User: The target is a recombinase family protein from Frankia.

Target sequence: MSTKPEAYGYISVEGEDEAEIDRLQNMVTLHALAEGLSLEETYVDRNIPIAQVSGRPALATVLALVNEGEGVYVIVPNLDAMSKASGVRRAIALEISQAGGHLQIASGEASNHLPLRQPGTSYAVPLLRDSAG

Starting minibinder sequence: GLIERSMAEIKRLRRLLAKRPGRGLRTLKRILRKKKRLRAAIRRYKKKHPSDAMEEASAQIEFLVWLLGLRVEWAEARARRMRAQGRKPPA

Here is the predicted structure of the unmutated complex.
Amino acid sequence: MSTKPEAYGYISVEGEDEAEIDRLQNMVTLHALAEGLSLEETYVDRNIPIAQVSGRPALATVLALVNEGEGVYVIVPNLDAMSKASGVRRAIALEISQAGGHLQIASGEASNHLPLRQPGTSYAVPLLRDSAG
Amino acid sequence: GLIERSMAEIKRLRRLLAKRPGRGLRTLKRILRKKKRLRAAIRRYKKKHPSDAMEEASAQIEFLVWLLGLRVEWAEARARRMRAQGRKPPA
């Protein structure tokens, strides 16, 4: 009660649409509130084409925070705002999970990308089929 | 072909990164060098034979090499802290 789990938001967008970024940030904030998480900050990588990785300083910061912390939550608004490349999304989820963190996907609206899954469900565990074998 | 072999190597790297390190800094740097060579090969092949499959493979290897680089940076920082405490970091 006196200690909410620490959380950080992460958003990746291909452009500089600040209204879209604000909308995505609101999704992260509402998710943290609903889940009882202490949202410390939301980090944004702008101008990230699908193939680019070297321009992700916000992601590097978030991953460092997860690596240094214990039980840190990472909230993304939806899967595309994490990355449009499925292999990259899987790699991010694995890195967070292996560091003891928790990835959650905020869904303020219904998502059609995974029709067999409910909105607001954490995708980190279901998206990571057993990678350890 | 090259795409299939590259995707196999990418899957292997992803599996390696999923394990928390039983590996020290020297081993991580060696792995990074090997995967940078794979990245270079993928870059060359994509230049000659662009395709959606090659774009996806390229995106994955670029990201995974970047992520491995972060792990090296974190291991270096840990090693510096341990030396300041009079301890030896893992090899």

Model: All structures and binding outcomes here are computed predictions, with no experimental measurement behind them.

User: What is R20Q/W66K likely to do to binding?

Model: Likely diminish it, so the start remains the running best. Binder Arg20, in a loop, rests against target Gln98 and Ala99, while binder Trp66, on helix 3, covers target Arg56, Leu59, Ala60 and Leu63. The candidate cannot be placed reliably on the target. Lysine may suit that largely nonpolar patch poorly, especially beside an arginine, but either substitution could be responsible.

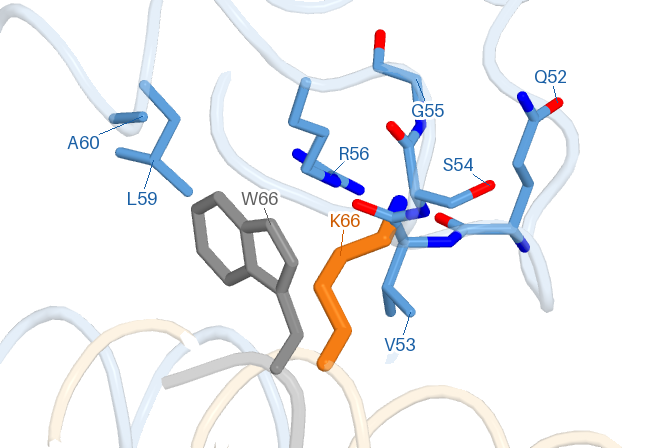
W66K overlaid on the earlier pose, with the old side chain gray, the new one orange, and target residues including Arg56, Leu59 and Ala60 blue. Throughout, dashed lines are the polar contacts of just the one model drawn; a bond that most other predictions lack is treated as absent in the text.

User: Does S58F damage the interface?

Model: No, it likely benefits binding greatly, and this becomes the running best. Neither serine nor phenylalanine at this helix 3 position keeps in contact with the target, although binder Glu62 gains a hydrogen bond to target Ser54. The larger side chain may act indirectly on how the helix sits; its own contacts don't explain the gain.

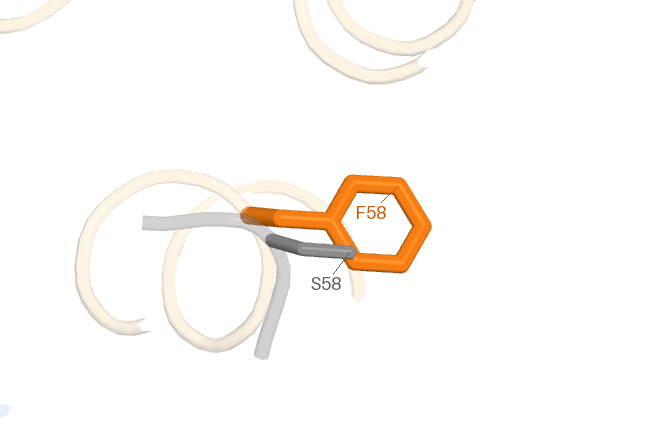
S58F, with no target residue near enough to show.

User: How does R20H/W66F compare with the running best in affinity?

Model: It is predicted to outperform it, and both substitutions carry forward. Binder Arg20 touches target Gln98 and bonds to its backbone, whereas His20 has no lasting contact. Binder Phe66 keeps tryptophan's packing against target Arg56, Leu59 and Ala60, but not Ser54. The binder also shifts, bringing its helix 1 residue Ile3 onto target Gly87 and Ala91, and its Glu4 into a salt bridge with target Arg90. This candidate alone can't apportion the credit.

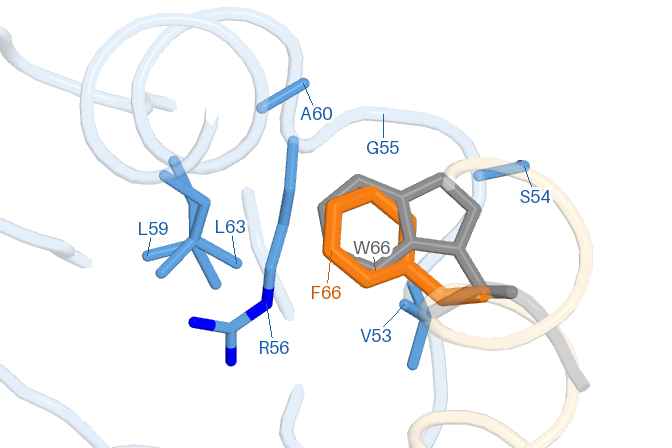
W66F beside target residues including Arg56, Leu59 and Ala60.

User: Does E4M/E62R weaken or strengthen the binder's grip?

Model: It weakens the predicted grip severely and is dropped. Binder Met4 lies against target Arg90 without glutamate's salt bridge. On binder helix 3, Arg62 reaches target Val53 and hydrogen-bonds to Ser54, where Glu62 now has no stable contact. Elsewhere, binder Glu56 loses its hydrogen bond to target Ser86, and binder Phe66 leaves target Arg56 and Leu59. The new contacts may come at the expense of the overall fit, though neither substitution can be singled out.

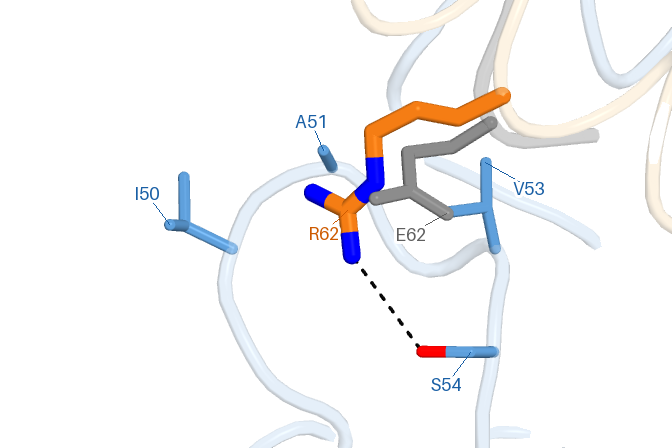
E62R with target Ile50, Ala51, Val53 and Ser54.

User: What is F66W likely to do to binding?

Model: Likely nothing, so the binder keeps Phe66. Both rings cover target Arg56, Leu59 and Ala60, and tryptophan adds Ser54. Binder Arg14 trades its hydrogen bond to the target's Gln98 backbone for one to Asn67. Since either aromatic serves, the earlier paired gain probably owes more to R20H.

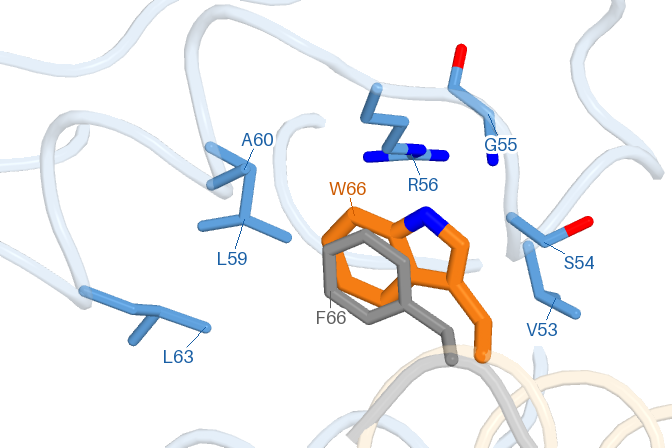
F66W among target residues including Ser54, Arg56, Leu59 and Ala60.

User: Can you tell me whether F58H harms the interface?

Model: No, binding likely holds, and the binder keeps Phe58. Either ring only grazes target Ala51, so whatever phenylalanine offers over serine, the more polar histidine appears to offer too.

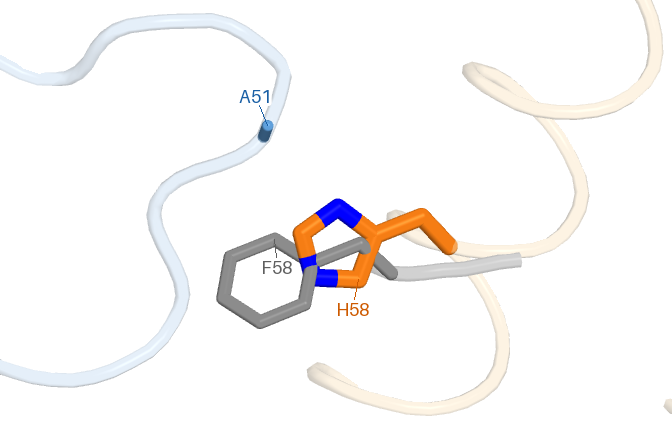
F58H near target Ala51.

User: How does R14Y measure up to the running best?

Model: It falls far short in predicted affinity and is set aside. Binder Arg14, on helix 1, forms a salt bridge with target Glu95, bonds to the Gln98 backbone and lies against Gln98 and Ala99. Tyrosine keeps none of this, and binder Phe63 and Phe66 lose touch with target Leu59 and Arg56, respectively. The bulky, rigid ring may upset how the binder sits, beyond simply removing arginine's contacts.

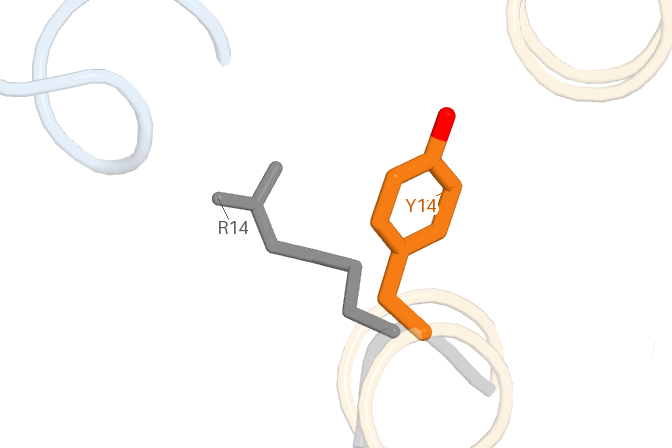
R14Y with the old binder overlaid on the new pose and no target residue within drawing range.

User: Would F63W/W74V loosen or tighten the grip?

Model: It is predicted to loosen it drastically, so neither substitution stays. On binder helix 3, Phe63 nestles among target Leu59, Val88, Ala91 and Ile92, and binder Trp74 spans target Leu63, Ala64 and Asn67. The candidate has no dependable bound arrangement. Tryptophan may crowd the first site and valine underfill the second, but their effects can't be separated.

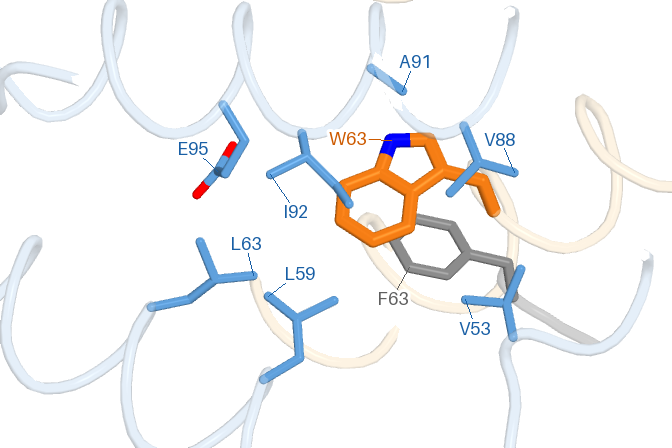
F63W with target residues including Leu59, Val88, Ala91 and Ile92.

User: What effect is R71H likely to have?

Model: It likely enhances binding, and becomes the running best. At this helix 3 position, arginine's salt bridge to target Glu95 gives way to a hydrogen bond from histidine. Binder Arg14 moves its hydrogen bond from the target's Gln98 backbone to Asn67, while binder Phe63 loses target Leu59 and binder Phe66 loses target Arg56. A compact polar partner may fit better beside Glu95, which already pairs with binder Arg14.

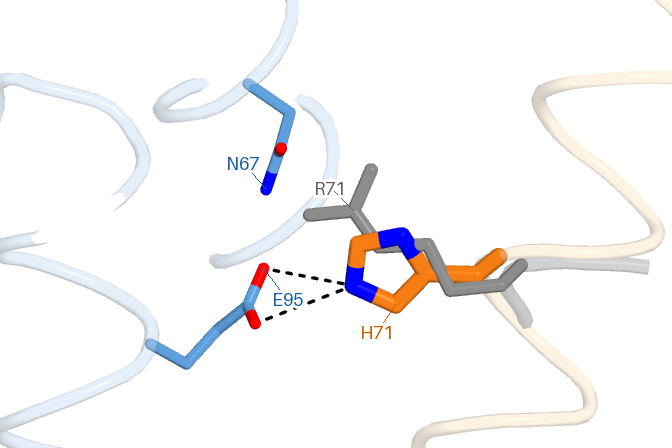
R71H with target Asn67 and Glu95.

User: Does R14N/E62D damage the interface?

Model: No, binding likely holds, and the running best stands. Binder Asn14 gives up arginine's contacts with target Asn67, Glu95, Gln98 and Ala99. Binder Asp62 hydrogen-bonds to the backbone of target Val53 and Ser54, residues that glutamate only brushes, and binder Phe63 and Phe66 regain target Leu59 and Arg56. Either these gains offset the loss, or arginine's contacts matter less than they appear to.

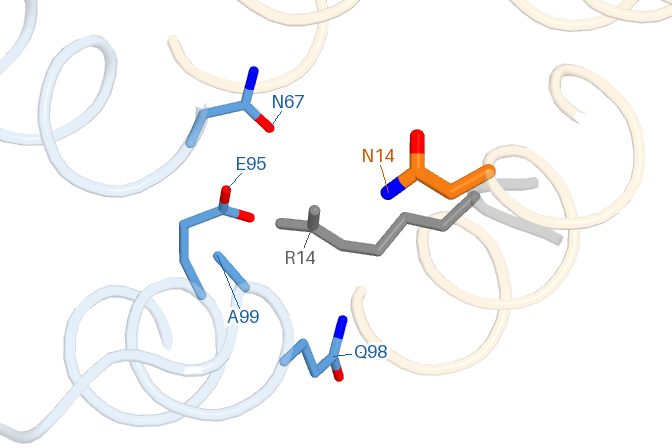
R14N with target Asn67, Glu95, Gln98 and Ala99.

User: How does M7F/E73I compare in affinity?

Model: It closely matches the running best in the predictions and isn't adopted. On binder helix 1, Phe7 lies against target Ala91, Leu94 and Glu95 as methionine does, and keeps the backbone hydrogen bond to Gln98. Binder position 73, on helix 3, has no persistent target contact as either glutamate or isoleucine.

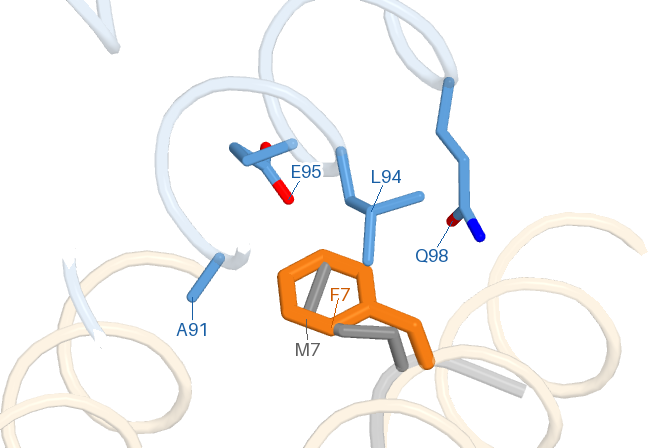
M7F with the old binder overlaid on the new pose, beside target Ala91, Leu94, Glu95 and Gln98.

User: Does M7F alone weaken or strengthen the grip?

Model: Neither, the modelled grip is essentially unchanged, and the binder keeps Met7. The same contacts persist, suggesting that this surface accepts a flexible or an aromatic nonpolar side chain. It also implies that E73I has little effect.

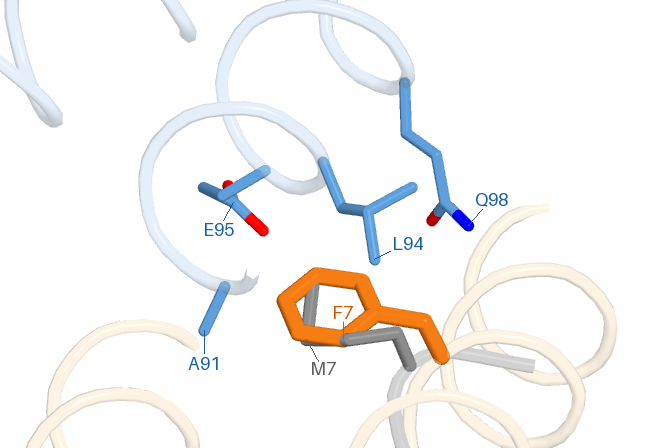
M7F with target Ala91, Leu94, Glu95 and Gln98.

User: What is I3Y likely to do?

Model: Likely diminish binding sharply, so the binder keeps Ile3. Isoleucine sits against target Gly87 and Ala91. Tyrosine extends to target Arg90 and Leu94 as well, hydrogen-bonding to Arg90 and the Ala91 backbone, while binder Glu4 loses its salt bridge to Arg90. Glycine and alanine let a helix approach closely, and a large ring may spoil that fit despite adding contacts.

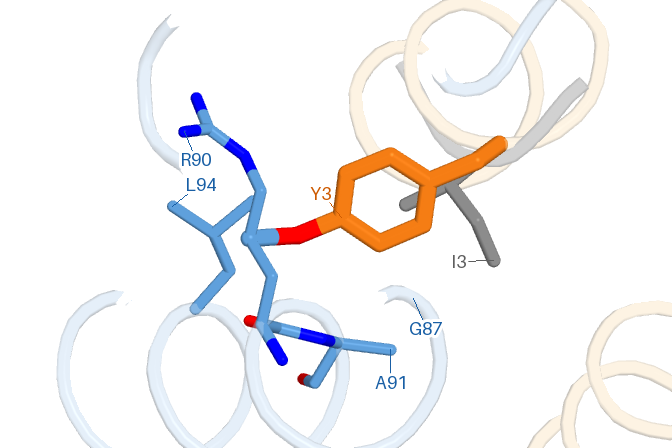
I3Y with the old binder overlaid on the new pose, beside target Gly87, Arg90, Ala91 and Leu94.

User: Is E4Q harmful to the interface?

Model: No, binding likely holds, and the running best is unchanged. Binder Gln4 loses glutamate's salt bridge to target Arg90 and finds no steady replacement. That charge pair seems dispensable, so its loss alone probably explains neither the I3Y nor the E4M/E62R result.

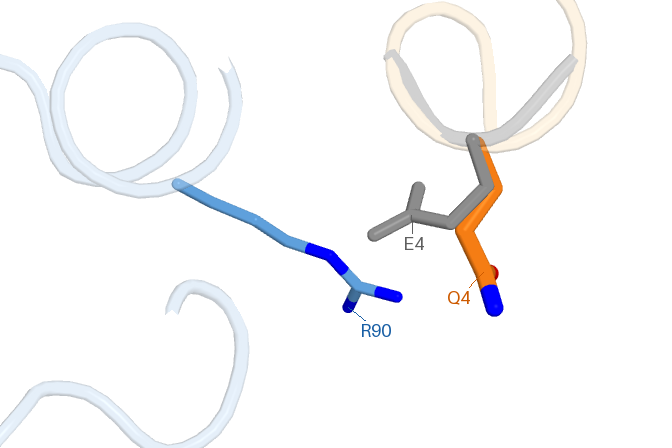
E4Q beside target Arg90.

User: Where does F63Y/L70I stand against the running best?

Model: It falls short in predicted affinity and is dropped. Binder Tyr63 retains phenylalanine's contacts with target Val53, Val88, Ala91 and Ile92. Further along binder helix 3, Ile70 keeps leucine's contact with target Ala60 and adds Leu63. The contacts don't explain the decline. Burying a hydroxyl among nonpolar residues could be costly, as could isoleucine's lower helix preference.

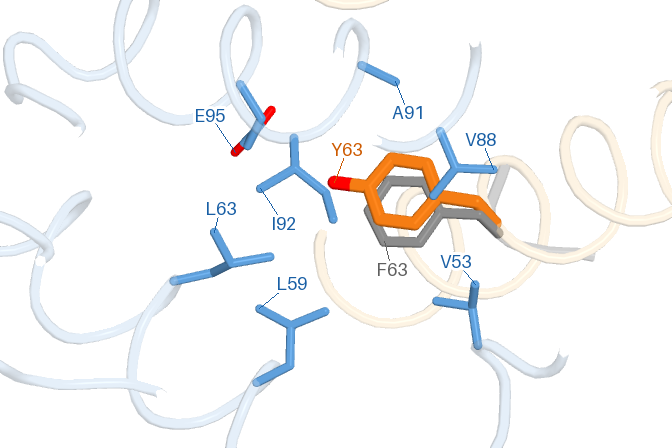
F63Y with the old binder overlaid on the new pose, among target residues including Val53, Val88, Ala91 and Ile92.

User: Does W74H strengthen or weaken the hold on the target?

Model: It is expected to weaken it, so the binder keeps Trp74. Tryptophan stretches across target Leu63, Ala64 and Asn67, whereas histidine merely skims Glu68. The smaller, more polar ring probably can't cover this patch.

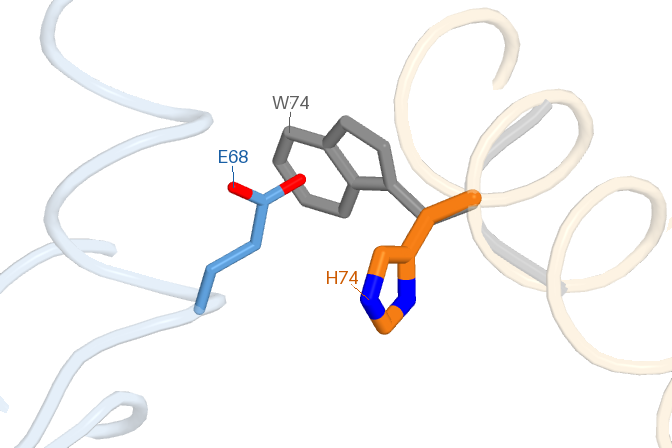
W74H with the old binder overlaid on the new pose, near target Glu68.

User: What is E56F likely to do to binding?

Model: Likely nothing, and it isn't carried forward. Binder Glu56, on helix 3, touches target Ala85 and hydrogen-bonds to the backbone of Ser86 and Gly87. Phenylalanine forfeits those bonds and only brushes Ala85. They may bring little net benefit, since water can also satisfy such groups.

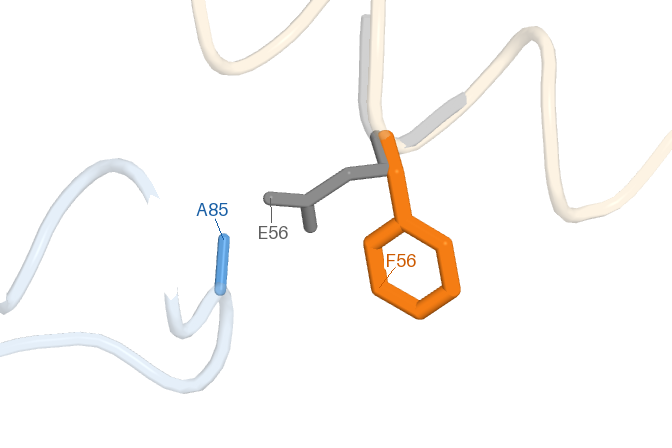
E56F with the old binder overlaid on the new pose, near target Ala85.

User: Would E56M damage the interface?

Model: No, binding likely holds, and the binder keeps Glu56. Methionine preserves the packing against target Ala85 without the backbone bonds, again suggesting that they are optional.

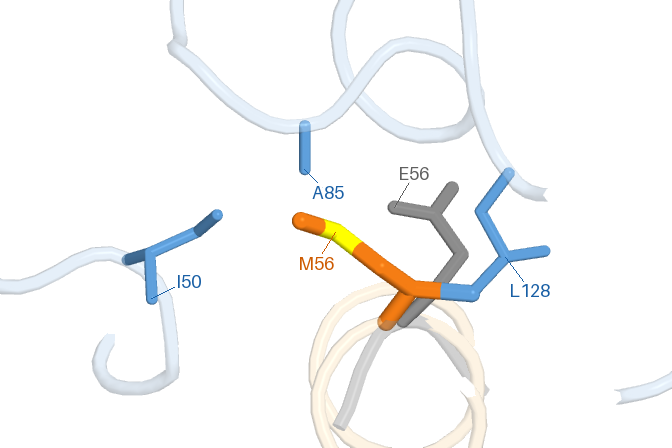
E56M with the old binder overlaid on the new pose, near target Ile50, Ala85 and Leu128.

User: Which design is best overall?

Model: The one carrying R20H/S58F/W66F/R71H, which has a confidently modelled interface and is predicted to bind far better than the start.

Its sequence: GLIERSMAEIKRLRRLLAKHPGRGLRTLKRILRKKKRLRAAIRRYKKKHPSDAMEEAFAQIEFLVFLLGLHVEWAEARARRMRAQGRKPPA

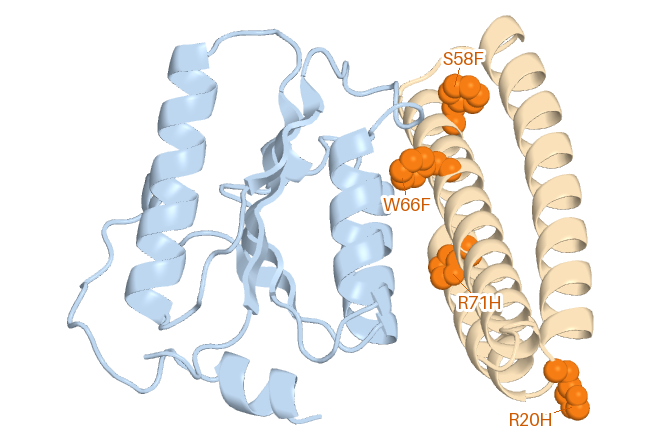
The final complex, with the target pale blue, the binder pale orange and side chains that differ from the start as orange spheres.

User: What does this target want from a binder?

Model: The predictions favor an aromatic face on binder helix 3. That means Phe63 among target Val53, Val88, Ala91 and Ile92, phenylalanine or tryptophan at binder position 66 over target Leu59 and Ala60, and the binder's broad Trp74 across target Leu63, Ala64 and Asn67. On binder helix 1, they favor Ile3 against target Gly87 and Ala91, and methionine or phenylalanine at position 7.

Target Glu95 is the polar focus, met by binder His71, which is preferred to arginine, and binder Arg14, although asparagine serves there when paired with E62D. A ring at binder position 58, and probably histidine at 20, seem to help indirectly. The charges at binder positions 4, 56 and 73 appear optional.

The predictions disfavor tyrosine at binder positions 3 and 14 and histidine at 74. They also disfavor R20Q/W66K, E4M/E62R, F63W/W74V and F63Y/L70I, each judged only as a pair. Overall, they appear to reward side chains that fit the surface more than side chains that simply add contacts.